One acidic side chain stands out on this face of the target: a glutamate on a helix, with leucine, threonine and serine around it. The target is a response regulator from Dyadobacter psychrotolerans, and the binder is a nanobody. Both the structures and the verdicts below are computed, not measured: a model judges predicted interfaces.

Target sequence: MNDTICILLAEDDEDDVFLFDHALRDSGLTYMLTVVTDGSEVISELSSDIPPDLLFLDINMPRLNGIECFTLVKSTSGLPKIPVIFLSTNTSLKVVKQVEDLGAQGFIMKPNSIDALNHILASVLEIDWTKRKKQDFLFYGRT
Starting binder sequence: EVQLVESGGGLVQAGGSLRLSCVASGITISDEALAWYRQPPGNERDWVATILREYILYADSVKGRFTVSRDNAKNTLYLQMNSLEPEDTATYYCWDVLGNIWGQGTLVTVSS

Residues are numbered sequentially along each chain. The glutamate is Glu68 of the target. In the starting model, binder Arg53 forms a salt bridge with it, and its side chain also hydrogen-bonds to the backbone of target Arg63. Binder Leu52 packs against Glu68 and Leu72, and Tyr55 against Leu64. Around target Ser75 sit binder Tyr37, Trp47, Thr50 and Trp95, while Val97 and Leu98 of CDR3 cover Thr71 and its neighbors. Each step below changes the incumbent, meaning the best design so far.

Q: Step 1. Do A35K (CDR1) and R53G (CDR2), made together, reduce the binder's affinity for the target?
A: Yes, the predicted loss is large, and the incumbent stays. Ala35 only grazes target Ser75, whereas Arg53 holds Glu68 and the Arg63 backbone. The model finds no reliable placement for the variant. Glycine has no side chain to make Arg53's contacts, which probably matters, though the lysine may share the blame.

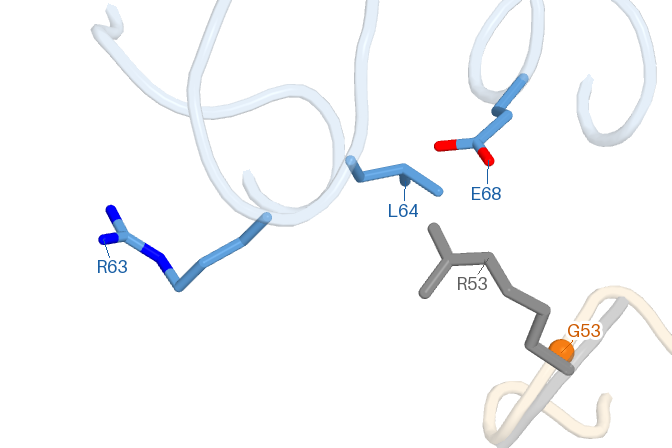
R53G beside target Arg63, Leu64 and Glu68, modelled on the earlier pose, with the old side chain gray, the new one orange and the target's residues blue. In every panel, a dashed line is a polar contact in that particular model; the text follows the consensus of the predictions, so the two can differ.

Q: Step 2. Would V97T/L98Q, both in CDR3, be considered an affinity-maturing change?
A: No, it is predicted to erode affinity badly, so the incumbent is kept. Val97 packs on target Thr71, Ser75 and Leu102, and Leu98 on Thr71 and Gln98. With both replaced, the binding pose becomes uncertain. The likely reason is polarity: two greasy side chains give way to polar ones.

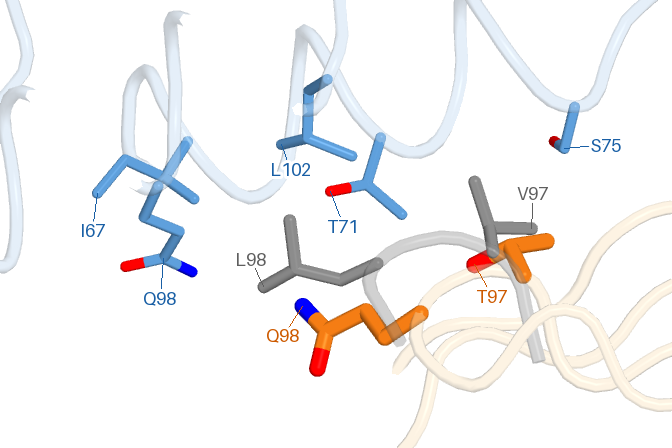
V97T and L98Q beside target Ile67, Thr71, Ser75, Gln98 and Leu102.

Q: Step 3. Tell me plainly whether T50N/L52D, both in CDR2, helps or harms the binder's binding.
A: Harms, and by a wide margin in the prediction; the incumbent holds. Thr50 hydrogen-bonds to target Ser75 and packs on it, while Leu52 lies against Glu68 and Leu72. The variant has no dependable pose. Aspartate would bring a negative charge near Glu68, a plausible cause, but the pair cannot be separated.

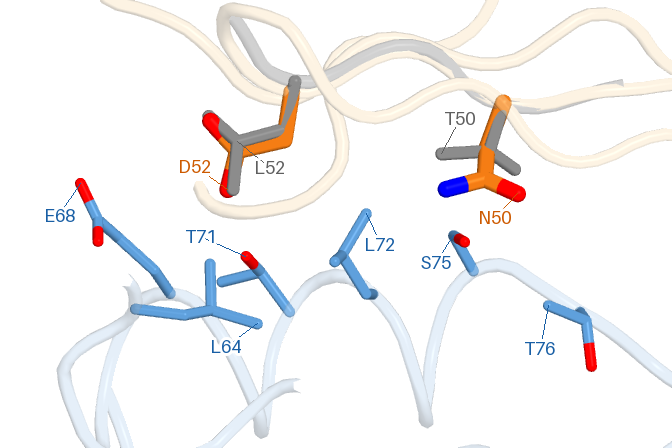
T50N and L52D, modelled on the earlier pose, near target Glu68, Leu72 and Ser75.

Q: Step 4. If you tried T28S (CDR1) with I56K (CDR2) in the binder, what outcome for binding would you anticipate?
A: An improvement, according to the prediction, and the pair joins the incumbent. Neither position has a steady target contact before or after, so the contacts do not explain the gain. Nor can it be assigned to one change.

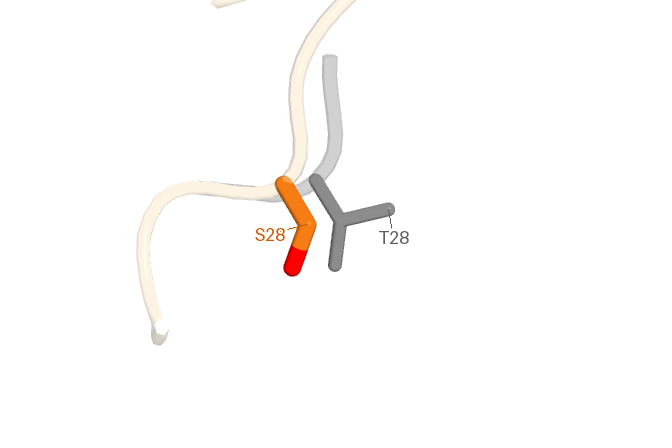
T28S in CDR1, with no target residue close enough to be drawn.

Q: Step 5. Does E32R (CDR1) with R53K (CDR2) reduce the binder's affinity for the target?
A: No, the model expects it to rise, and this version becomes the incumbent. Lys53 keeps both the salt bridge to target Glu68 and the hydrogen bond to the Arg63 backbone, as expected if positive charge is what counts there. Residue 32 has no steady contact with either side chain. Elsewhere, Leu52 now also packs on Leu64, Tyr55 on Ser40 and Leu57 on Leu72, which may contribute.

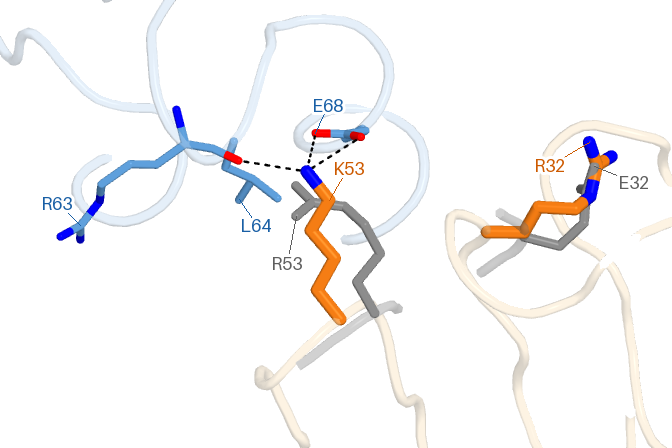
E32R and R53K near target Arg63, Leu64 and Glu68.

Q: Step 6. Would L52F/L57R, both in CDR2, be considered an affinity-maturing change?
A: No, predicted affinity falls steeply, and the incumbent is unchanged. Leu52 packs on target Leu64, Glu68 and Leu72, and Leu57 also touches Leu72. The model loses confidence in how the variant sits. Phenylalanine may be too bulky, or arginine too polar beside Leu72; the step cannot say which.

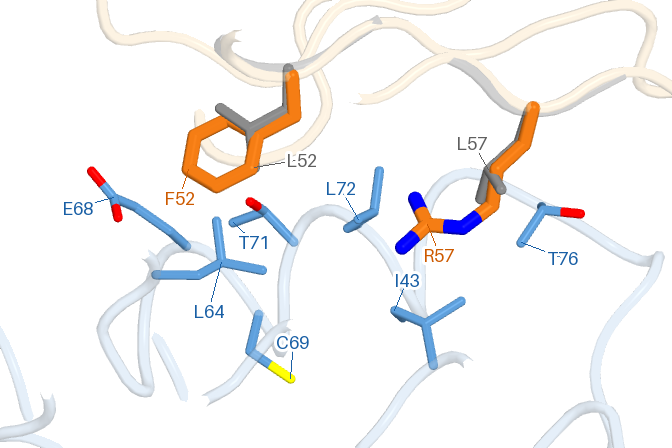
L52F and L57R, modelled on the earlier pose, around target Leu64, Glu68 and Leu72.

Q: Step 7. Tell me plainly whether D31N/L34I, both in CDR1, helps or harms the binder's binding.
A: Helps, by the model's reckoning, and both changes are carried forward. Residue 31 only brushes target Glu68, before and after, and residue 34 has no steady target contact. Replacing aspartate with neutral asparagine probably eases repulsion between two acids, although L34I could also contribute.

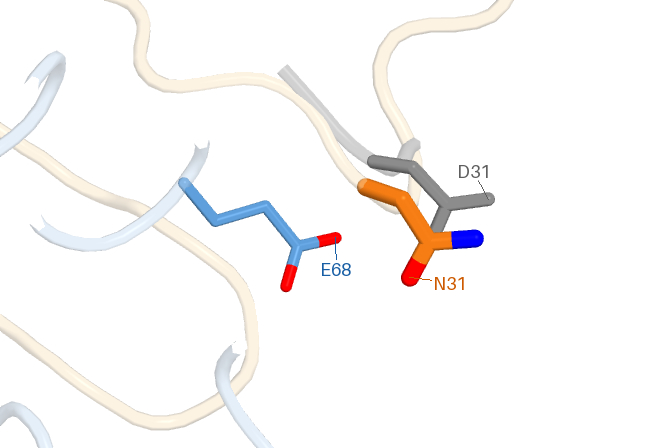
D31N beside target Glu68.

Q: Step 8. If you tried Y55M (CDR2) with L98I (CDR3) in the binder, what outcome for binding would you anticipate?
A: A decline, plain but not drastic in the prediction, so the incumbent remains. Met55 keeps target Ser40 but trades Leu64 for Leu72. Ile98 keeps Thr71 and Gln98 and adds Leu102. Losing the aromatic ring at 55 is the likelier cost, since position 98 gives up no listed contact.

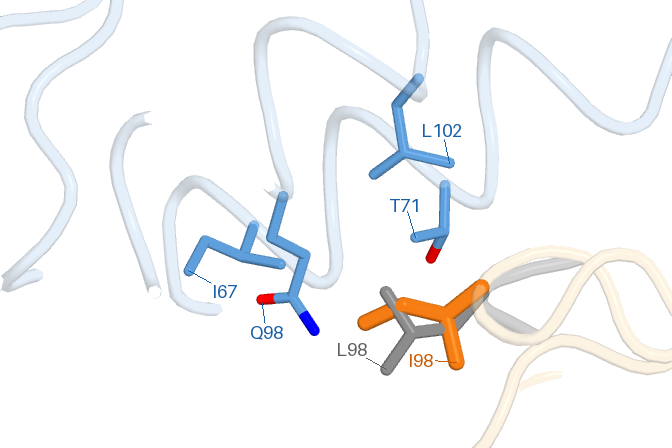
L98I near target Ile67, Thr71, Gln98 and Leu102.

Q: Step 9. Does A33P (CDR1) with L98E (CDR3) reduce the binder's affinity for the target?
A: Yes, severely, by prediction, and the incumbent stands. Pro33 still packs on target Thr71, as Ala33 does. Glu98 merely skims Thr71 and loses Gln98. A charged side chain in place of a greasy one is the probable problem, though the proline is not cleared.

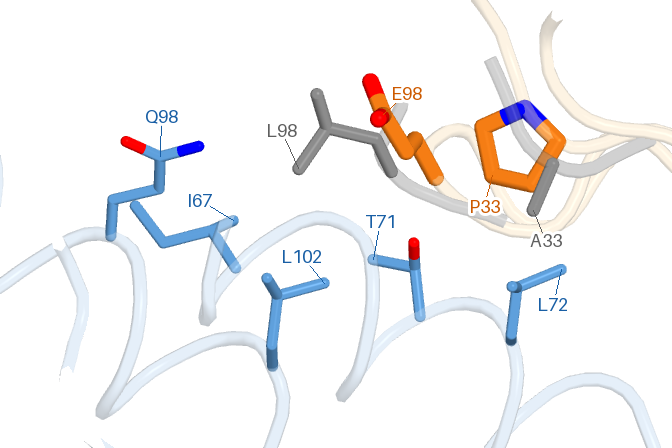
A33P and L98E near target Thr71, Leu72 and Gln98.

Q: Step 10. Would N31E (CDR1) with L52P (CDR2) be considered an affinity-maturing change?
A: No, the model predicts a heavy loss of affinity, and the incumbent is retained. Asn31 brushes target Glu68, and Leu52 packs on Leu64, Glu68 and Leu72. No trustworthy pose survives. Glutamate at 31 puts a negative charge back near Glu68, which may hurt, but proline at 52 is equally suspect.

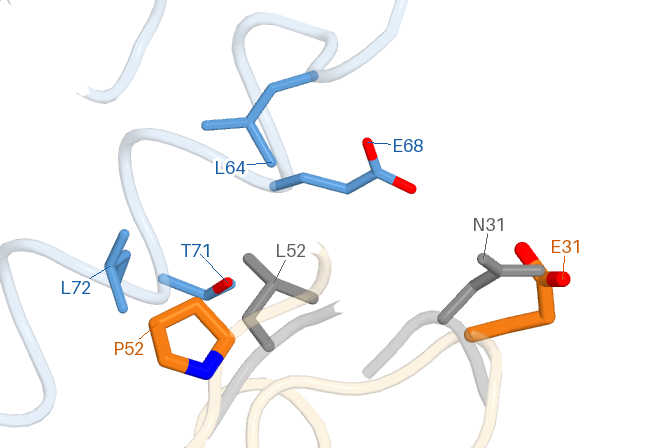
N31E and L52P, modelled on the earlier pose, near target Leu64, Glu68 and Leu72.

Q: Step 11. Tell me plainly whether L52G/Y55R, both in CDR2, helps or harms the binder's binding.
A: Harms, with a large predicted drop that leaves the incumbent in place. Leu52 covers target Leu64, Glu68 and Leu72, and Tyr55 packs on Ser40 and Leu64. The variant's placement is unreliable. Glycine removes a whole greasy side chain, which is a likely part of the cost, with arginine's share unknown.

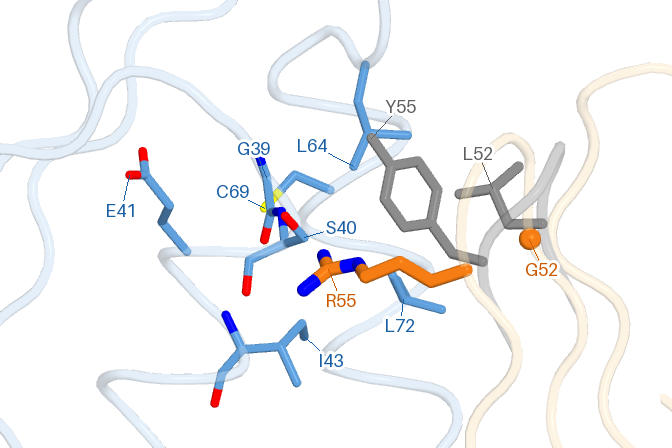
L52G and Y55R, modelled on the earlier pose, around target Ser40, Leu64 and Leu72.

Q: Step 12. If you tried A33L (CDR1) with L98T (CDR3) in the binder, what outcome for binding would you anticipate?
A: A marked decline, on the model's prediction; the incumbent is not replaced. Ala33 packs on target Thr71, and Leu98 on Thr71 and Gln98. The model cannot settle on a pose for the variant. Leucine may be too large at 33, and threonine is smaller and more polar at 98; either could be responsible.

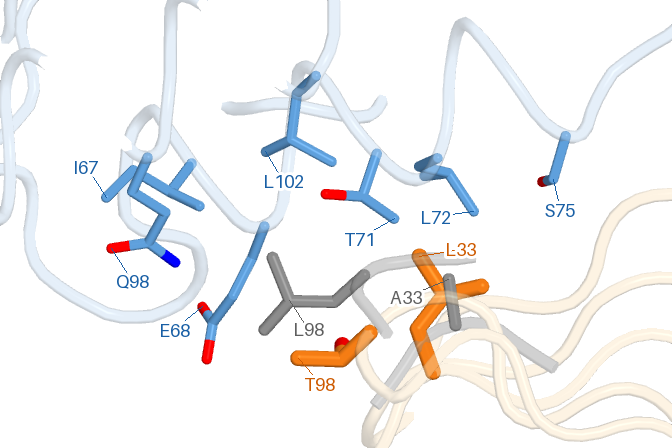
A33L and L98T near target Thr71, Gln98 and Leu102.

Q: Step 13. Does N31A (CDR1) with T50R (CDR2) reduce the binder's affinity for the target?
A: Yes, the prediction shows a large reduction, and the incumbent carries on. Asn31 only brushes target Glu68, but Thr50 packs on Leu72 and Ser75 and hydrogen-bonds to Ser75. The pose is no longer credible. Arginine's size and charge in threonine's place are the likelier trouble, though N31A came along too.

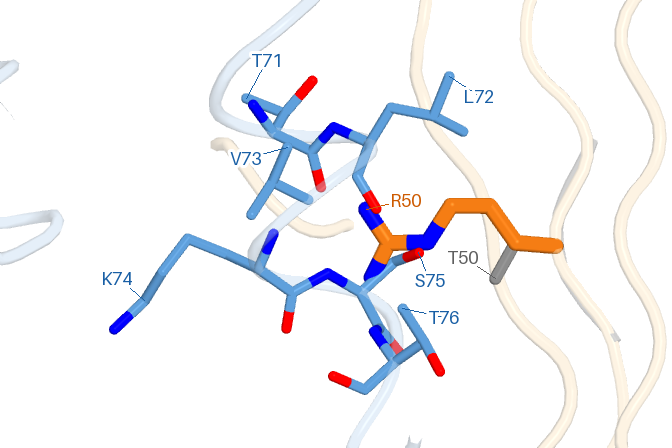
T50R, modelled on the earlier pose, near target Leu72, Ser75 and Thr76.

Q: Step 14. Would A35V (CDR1) with Y55M (CDR2) be considered an affinity-maturing change?
A: No, predicted affinity erodes strongly, and the incumbent survives. Val35 packs on target Ser75, which Ala35 only grazes. Met55 again keeps Ser40 but swaps Leu64 for Leu72. Loss of the aromatic ring may contribute, yet these contacts do not account for so large a drop.

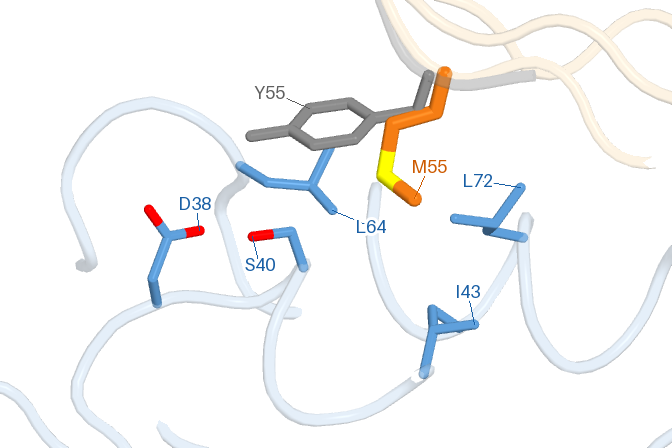
Y55M near target Ser40, Leu64 and Leu72.

Q: Step 15. Tell me plainly whether T50L (CDR2) with L98E (CDR3) helps or harms the binder's binding.
A: Harms, and heavily, in the model's estimate; the incumbent is kept. Thr50 gives target Ser75 a hydrogen bond and packing, and Leu98 covers Thr71 and Gln98. No firm pose remains. Leucine cannot make threonine's side-chain hydrogen bond, and glutamate brings charge to a greasy position, so both are suspects.

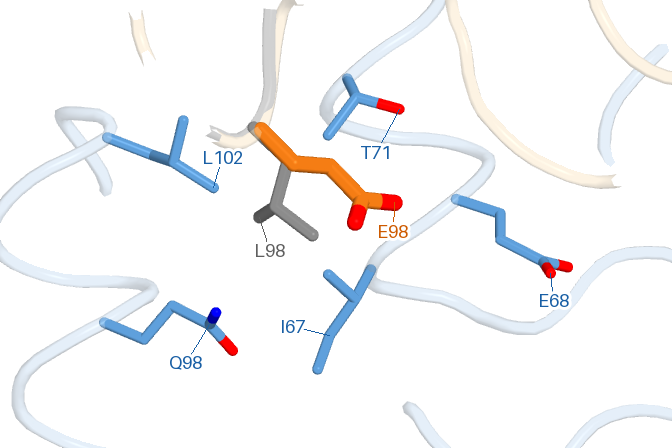
L98E, modelled on the earlier pose, near target Thr71, Gln98 and Leu102.

The best design is therefore the incumbent from step 7, carrying T28S, D31N, E32R, L34I, R53K and I56K. It is predicted to bind far better than the start, with a confident modelled interface.

Final binder sequence: EVQLVESGGGLVQAGGSLRLSCVASGISISNRAIAWYRQPPGNERDWVATILKEYKLYADSVKGRFTVSRDNAKNTLYLQMNSLEPEDTATYYCWDVLGNIWGQGTLVTVSS

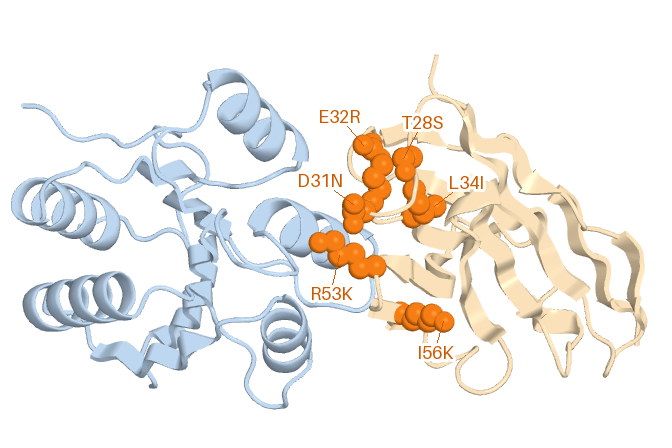
The whole final complex, with the target pale blue, the binder pale orange and the side chains that differ from the start shown as orange spheres.

What does this target want from a binder? The predictions favor a positive side chain at binder position 53, where arginine and lysine both reach target Glu68 and the Arg63 backbone. Near that same glutamate, they favor neutral asparagine over an acid at position 31, though every test there came with a partner.

Keep leucine at 52, against target Leu64, Glu68 and Leu72: aspartate, phenylalanine, proline and glycine all appear in losing pairs. Keep threonine at 50, small and able to hydrogen-bond to Ser75; asparagine, arginine and leucine fare no better in their pairs. At 55, tyrosine suits Ser40 and Leu64, and both pairs with methionine lose.

In CDR3, the predictions favor greasy side chains at 97 and 98, facing Thr71, with Ser75 beside 97 and Gln98 beside 98. Avoid glutamate, glutamine or threonine at 98; isoleucine keeps the contacts but remains unproven. Small alanine at 33 and 35 looks safest, again with partners clouding the verdict. Tyr37, Trp47 and Trp95 also line the Ser75 and Thr76 end, but no step tests them.

Finally, contacts are not everything: the gain from T28S/I56K comes at positions that do not steadily touch the target.